# Shaping a nanobody against an Arsenicicoccus DUF6504 protein

The starting design is a 118-residue nanobody that lies across the strands and adjoining loops of a DUF6504 domain-containing protein from Arsenicicoccus. All structures and binding outcomes here are computed predictions, and none comes from an assay.

Target: MRRCEDTIEVRYELRQEGRPVQFIWRGRLYDVRSVVDHWRERRPWWREVPDTRSITPADLEEEVWRVEAAPGRSGSLGVYDLAVRGSRWQLVRLSD

Starting nanobody: EVQLQASGGGLVQPGGSLRLSCAASGIPASYLSVSWYRQAPGKQREVVATIDSDGRQYYQDSVEGRFTISRDMAKNTVYLQMNSLKPEDTAVYFCNAFDWDNPDLDYWGQGTQVTVSS

Predicted complex (target, then binder):
């Protein structure tokens, strides 16, 4: 999968542990067709942002949703890793 | 209490046009984002178009260029103008008002049937 760090808008369902259902990426509307996997990742701060001198353990973890999604019924189905920390969502990896 | 009333569905020939309306009460239509969803028999419900609270418009690929989502603040109504209709657009259409940051704000209208057939 390719790496990415794009901020995205994600609509999610609260009653299903925050399961994503749609997102906006690069001005396109994506419909989430299925959830492939769901896990927590430690963000390796020493590899991404070495300029931060005060990092707590909670700052290092993100929730990741691996989803199959498409920009429409006839659009190509891709696999997207959507990471969330607090209220902020990012697209971190994809295979379209 | 927030309520959404969807209307404007009907039977139309291929190449025809329809305008769906989603009239909101209990909240200004500009406070929330609004999506139109559709569901054809035997298919999963899919998002068709979204207008956010700032007026940005987003479309699924199969309708871009044919459908236009818009908001009329004076009538507190969101519209979906559907042009160049195809048989594949046949579905029940639903409007949904929501907020990107607060999933508790999630309101659905009743469906309206759109049938595109010769």

Numbering runs sequentially along each chain rather than by an antibody scheme, and mutations always refer to the binder.

Target R11 is surrounded by binder side chains: Y37 and N96 hydrogen-bond to it, F98 rests against it, and D106 forms a salt bridge. Nearby in CDR3, W100 covers target E9, V10, R11, Q22 and I24. In CDR2, T50 hydrogen-bonds to target Q22 and Y58 lies against target I24 and G27. Framework residues E46, Q60 and D61 meet the target's P71–R73 loop.

Each trial modifies the baseline, the best design so far.

## CDR2 and the surface around target Q22

Trial 1 assesses T50W+W100I, and its predicted binding is far weaker than the baseline's. No reliable pose emerges. A bulky ring replaces the small hydrogen-bond partner of target Q22 while position 100 loses its aromatic face, and either could be responsible.

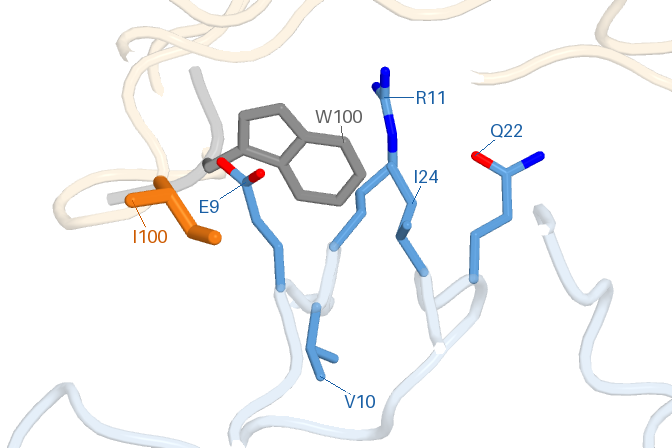
W100I beside target E9, V10, R11, Q22 and I24, with the old side chain gray, the new one orange and target residues blue. Throughout, dashed lines are the polar contacts of just the one model drawn; the description keeps to bonds found in a majority of the models.

Trial 2, T50A+Y58R, probably brings a large loss in predicted affinity. The binder again has no dependable placement. Alanine cannot hydrogen-bond to target Q22 through its side chain, and arginine may suit nonpolar target I24 less well than tyrosine does.

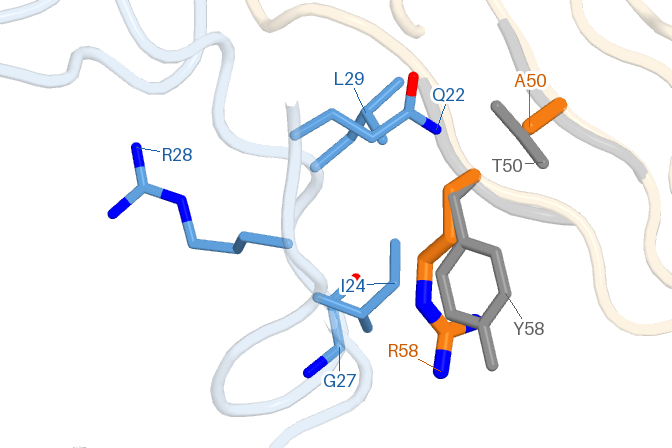
T50A+Y58R laid onto the earlier pose, near target Q22, I24, G27 and L29.

## CDR1 and the CDR3 contact patch

In trial 3, placing P28I in the baseline shifts predicted binding favorably. Neither side chain at this CDR1 position contacts the target steadily, so the contacts do not explain the gain. P28I is carried forward.

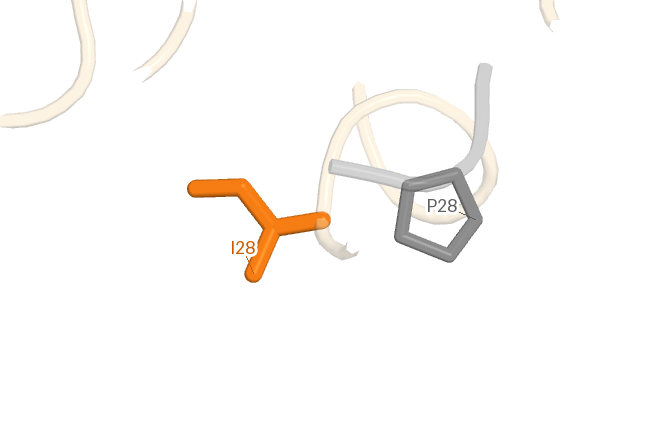
P28I, with the old binder laid onto the new pose and no target residue close enough to draw.

Modelling Y31P+W100F+D101N in trial 4 suggests better binding. Binder D101 holds a negative charge near target E9, whereas neutral N101 hydrogen-bonds to the target's V10 backbone and to Y12. The smaller F100 keeps the tryptophan's contacts except target Q22, binder Y37 gains packing against target R11, and position 31 in CDR1 still makes no steady contact. Trading repulsion for hydrogen bonds plausibly helps, though no mutation is isolated. All three join the baseline.

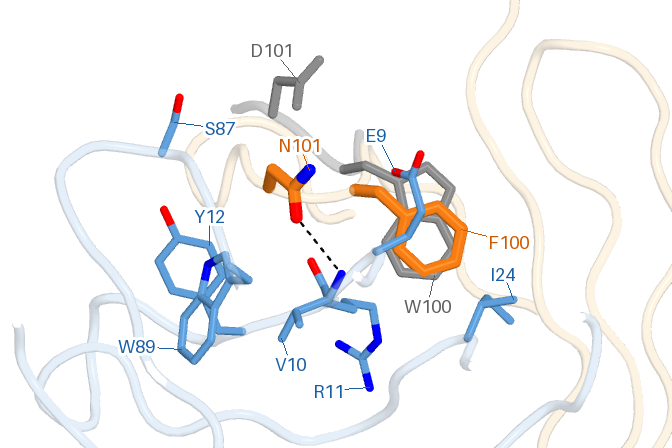
W100F+D101N among target E9, V10, R11, Y12, I24 and W89.

Trial 5 compares F98D+F100L with the baseline, and the computed outcome is strongly negative. No credible complex results. Both rings that rest on target R11 are gone, and an acid apparently cannot make up for them despite its complementary charge.

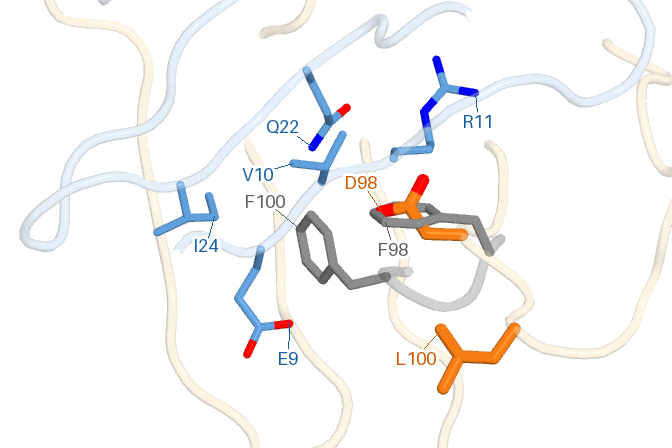
F98D+F100L laid onto the earlier pose, near target E9, V10, R11, Q22 and I24.

## The rim and center of the interface

Trial 6 examines D54E+Q57T+D104E, whose modelled binding is weaker than the baseline's. The CDR2 positions make no steady contact before or after, while the longer E104 in CDR3 settles against target L14. Elsewhere, binder D52 approaches the like charge of target E9 and binder Y37 loses its packing on target R11, which may outweigh the new contact.

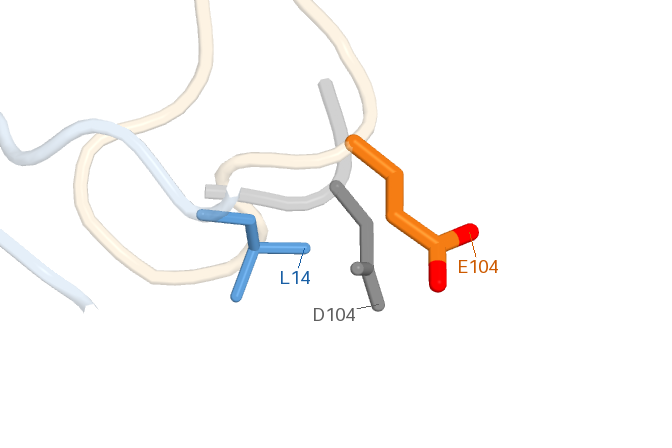
D104E beside target L14.

For T50V in trial 7, the prediction is a loss in affinity. Valine resembles threonine in shape and keeps its contact with target L29, but lacks the hydroxyl that bonds to target Q22. This single mutation suggests that the hydrogen bond itself matters.

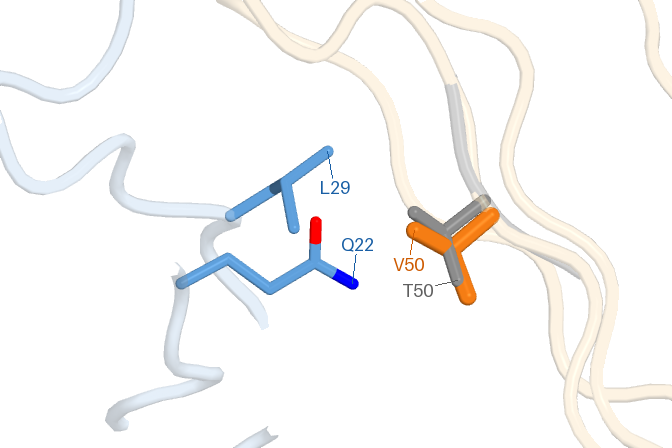
T50V beside target Q22 and L29.

Introducing F100W+N101S in trial 8 shifts predicted binding very unfavorably. Tryptophan regains target Q22, but serine only grazes target Y12 and loses the hydrogen bonds of binder N101. Binder Y37 also stops packing against target R11. The lost bonds are a plausible cause, although the larger ring may contribute.

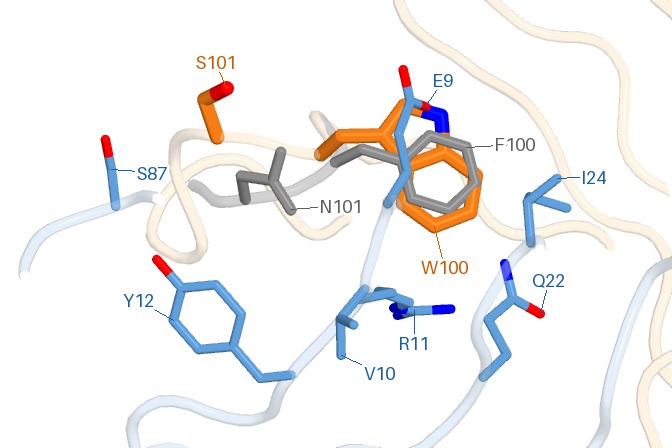
F100W+N101S among target E9, V10, R11, Y12, Q22 and I24.

## The end of CDR2

Evaluating Y59S in trial 9 suggests essentially unchanged binding. Both side chains merely brush target L29, so this ring seems to add little. The baseline keeps Y59.

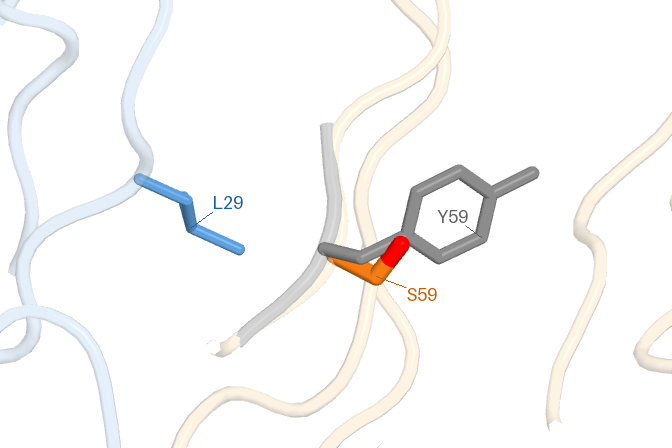
Y59S beside target L29.

Trial 10 sets Y58G against the baseline, with a strongly negative computed result. Glycine leaves only glancing contact where the ring lay on target I24 and G27, and the pose shifts. Binder T50 and R56 move onto target I24, but hydrogen bonds from binder S35 and Q44 to target Q22 and R33, respectively, disappear. Unlike its neighbor, Y58 appears to hold the nanobody in position.

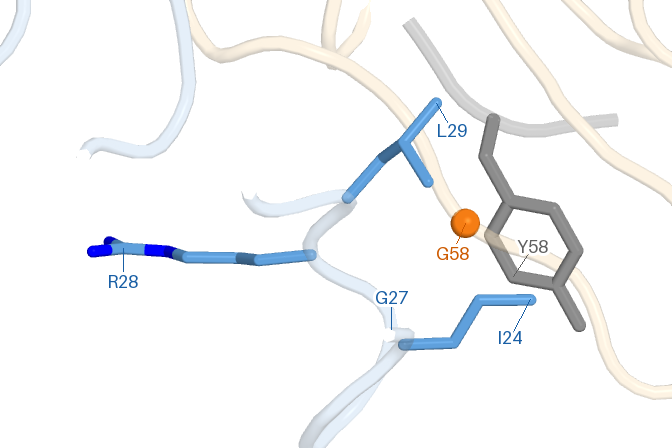
Y58G near target I24, G27, R28 and L29.

## The aromatic contacts and the CDR3 flank

The F100L+P103W+D106E variant of trial 11 is predicted to associate far less readily than the baseline. It adopts a different pose. Binder P103 normally rests on target Y12 and L14, but W103 takes over the patch that binder F100 covered, leaving L100 with only target I24. Binder E106 ends up by target G72 and R73, without the salt bridge to R11. Extensive packing by one residue evidently does not ensure a better interface.

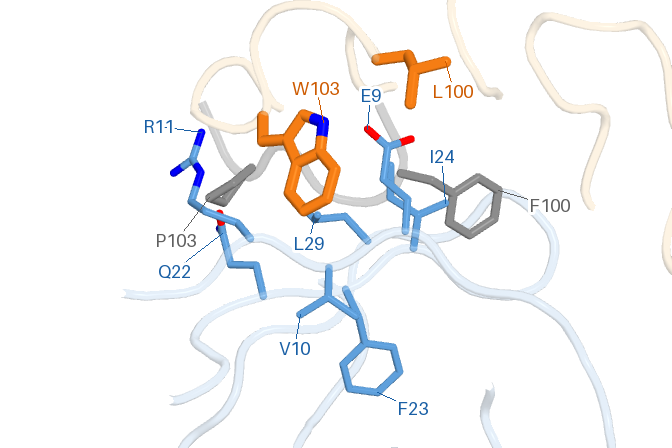
F100L+P103W near target E9, R11, Q22, F23 and I24, with the old binder laid onto the new pose.

Trial 12 assesses Y58L+P103M, and modelled binding is far weaker. The pose is too uncertain to give new contacts. Both replacements are hydrophobic, which suggests that ring shape at 58, backbone rigidity at 103, or both matter beyond simple greasiness.

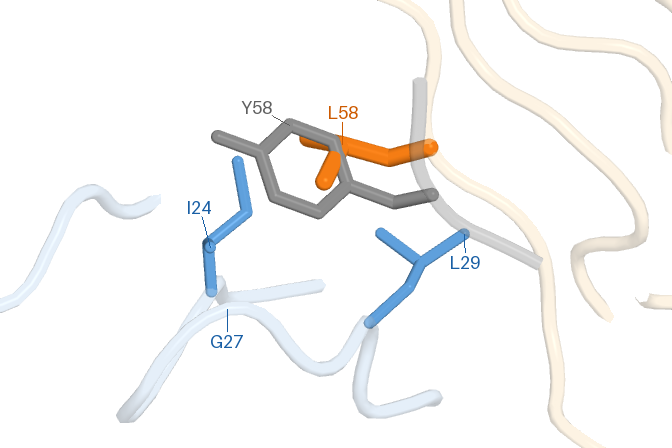
Y58L near target I24, G27 and L29.

Trial 13, Y58F+D106N, probably lowers predicted affinity. Phenylalanine preserves the packing on target I24 and G27. Asparagine removes a like-charge pairing with target E13 but reduces the salt bridge with target R11 to a hydrogen bond, and binder Y37 loses its packing there too. The missing charge is the likelier cause, though the tyrosine hydroxyl is not tested separately.

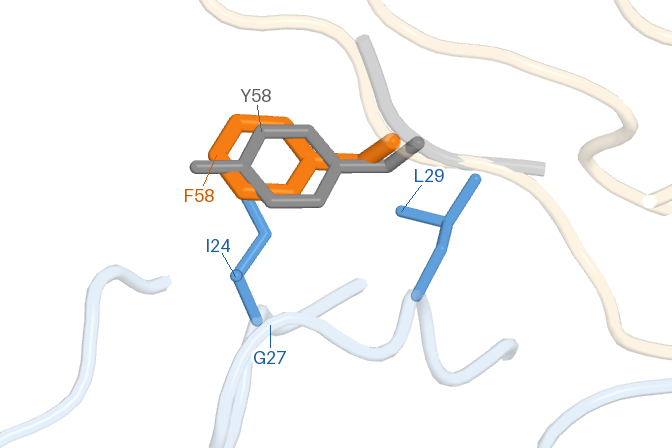
Y58F near target I24, G27 and L29.

Placed in the baseline in trial 14, Y58E+Y59K+F100W shifts computed binding sharply downward. No trustworthy pose is found. Position 59 tolerates serine and W100 docks in other designs, so suspicion falls mainly on a charged glutamate replacing the ring beside target I24.

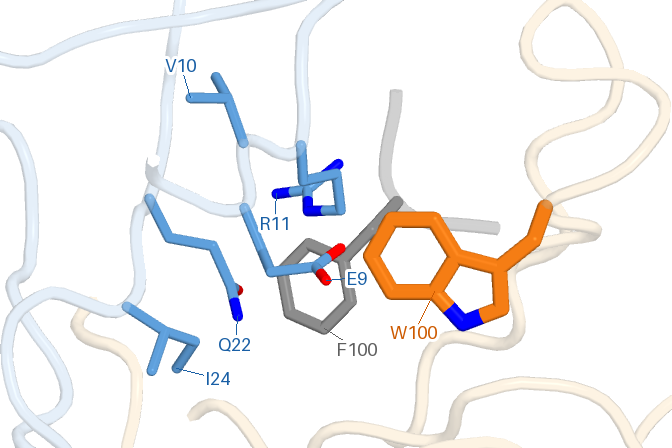
F100W laid onto the earlier pose, near target E9, V10, R11, Q22 and I24.

## The CDR3 and CDR1 loops

Modelling F100H+P103V in trial 15 suggests poorer binding. The more polar histidine keeps none of phenylalanine's steady contacts, valine only skims target L14, and binder D52 nears the like charge of target E9. CDR3 seems to loosen at both positions.

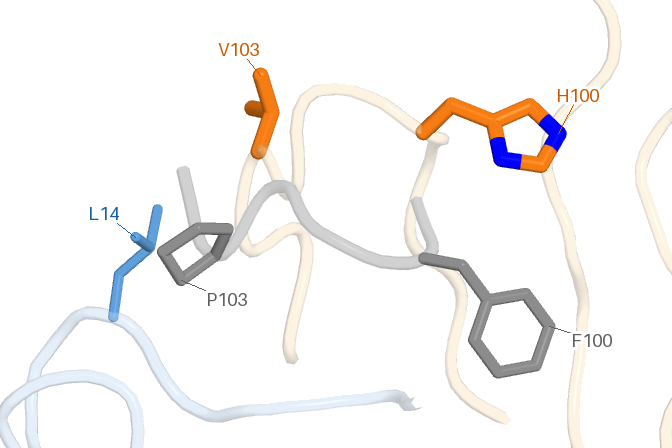
F100H+P103V with target L14, the old binder laid onto the new pose.

Trial 16 compares N96Q+F100Y with the baseline, and the computed outcome is strongly negative. Glutamine retains the hydrogen bond and packing with target R11, whereas tyrosine loses target I24. Binder Y37 also loses its packing on target R11, and binder E46 approaches the like charge of target D31. The extra atoms may fit poorly, but these modest changes only partly explain so large a drop.

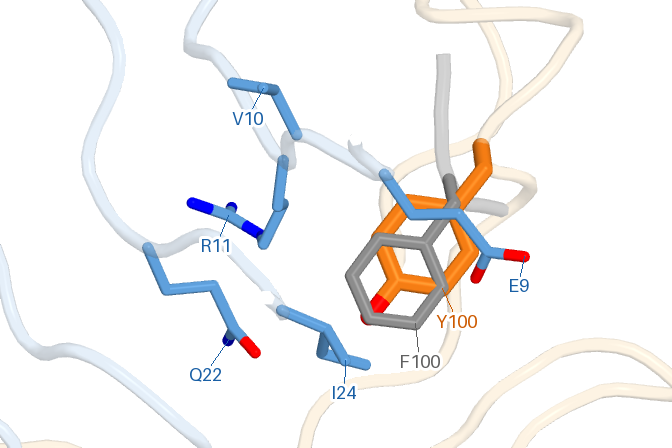
F100Y near target E9, V10, R11, Q22 and I24.

With P103V alone in trial 17, the nanobody is expected to associate less readily than the baseline. Valine still lies against target Y12 and L14, and its backbone even adds a hydrogen bond to that tyrosine. The contacts do not explain the loss; proline may help by restraining the loop.

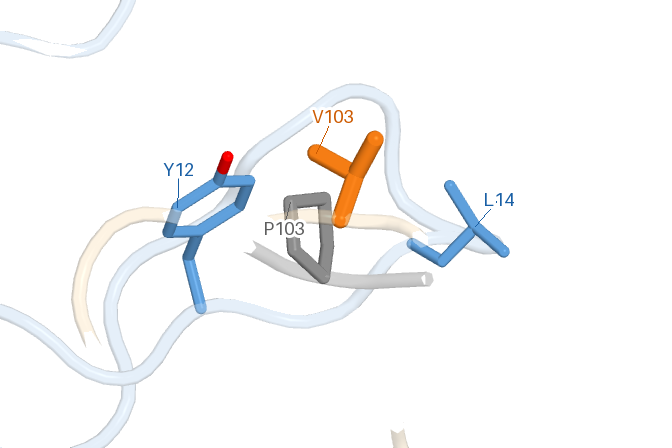
P103V beside target Y12 and L14.

Trial 18 examines A29L+D99P, whose predicted binding is stronger than the baseline's. Neither position, in CDR1 and CDR3 respectively, contacts the target steadily before or after. Binder F100 gains contact with target Q22, while binder Y37 and T50 lose their packing on target R11 and L29, so that packing appears dispensable. An indirect effect on loop shape is plausible, but neither mutation can be credited alone. Both are kept.

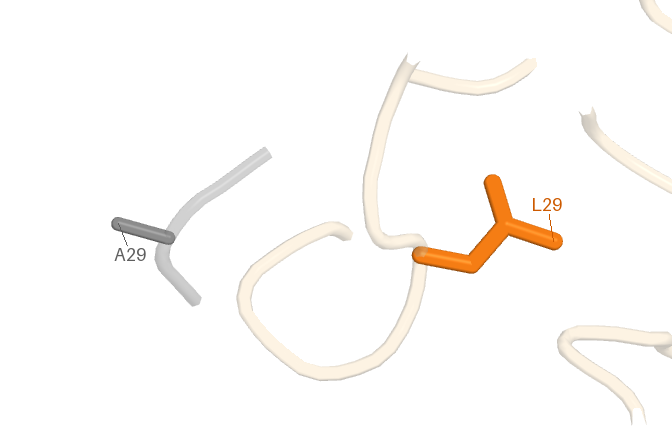
A29L, with the old binder laid onto the new pose and no target residue close enough to draw.

## The whole interface

The best design carries P28I+A29L+Y31P+D99P+W100F+D101N and is predicted to bind far better than the start, in a confidently modelled pose.

Final nanobody: EVQLQASGGGLVQPGGSLRLSCAASGIILSPLSVSWYRQAPGKQREVVATIDSDGRQYYQDSVEGRFTISRDMAKNTVYLQMNSLKPEDTAVYFCNAFPFNNPDLDYWGQGTQVTVSS

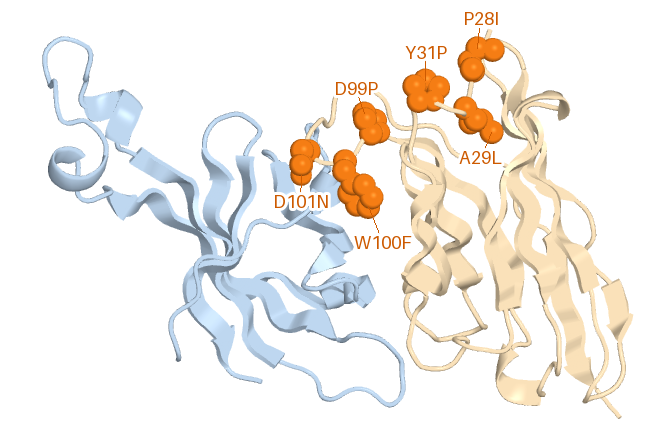
The final complex, with the target pale blue, the binder pale orange and side chains that differ from the start as orange spheres.

The predictions favor a binder that surrounds target R11 with hydrogen bonds from Y37 and N96, aromatic faces from F98 and F100, and a negative charge at D106. Alongside these, they favor a neutral N101 that bonds to the target's E9 and V10 backbone, and a proline at 103 against target Y12 and L14. In CDR2 they prefer the small, hydroxyl-bearing T50 for target Q22 and an aromatic ring at 58 for target I24 and G27. The framework contacts with the target's P71–R73 loop persist but are not tested by mutation.

The clearest changes to avoid in the binder are removing the hydroxyl at 50, the ring at 58 or the proline at 103. Combined mutations also argue against aliphatic or more polar replacements for F100, and against an acid at 101 beside target E9. Loop positions without steady target contact remain worth varying, since changes there can improve predicted binding.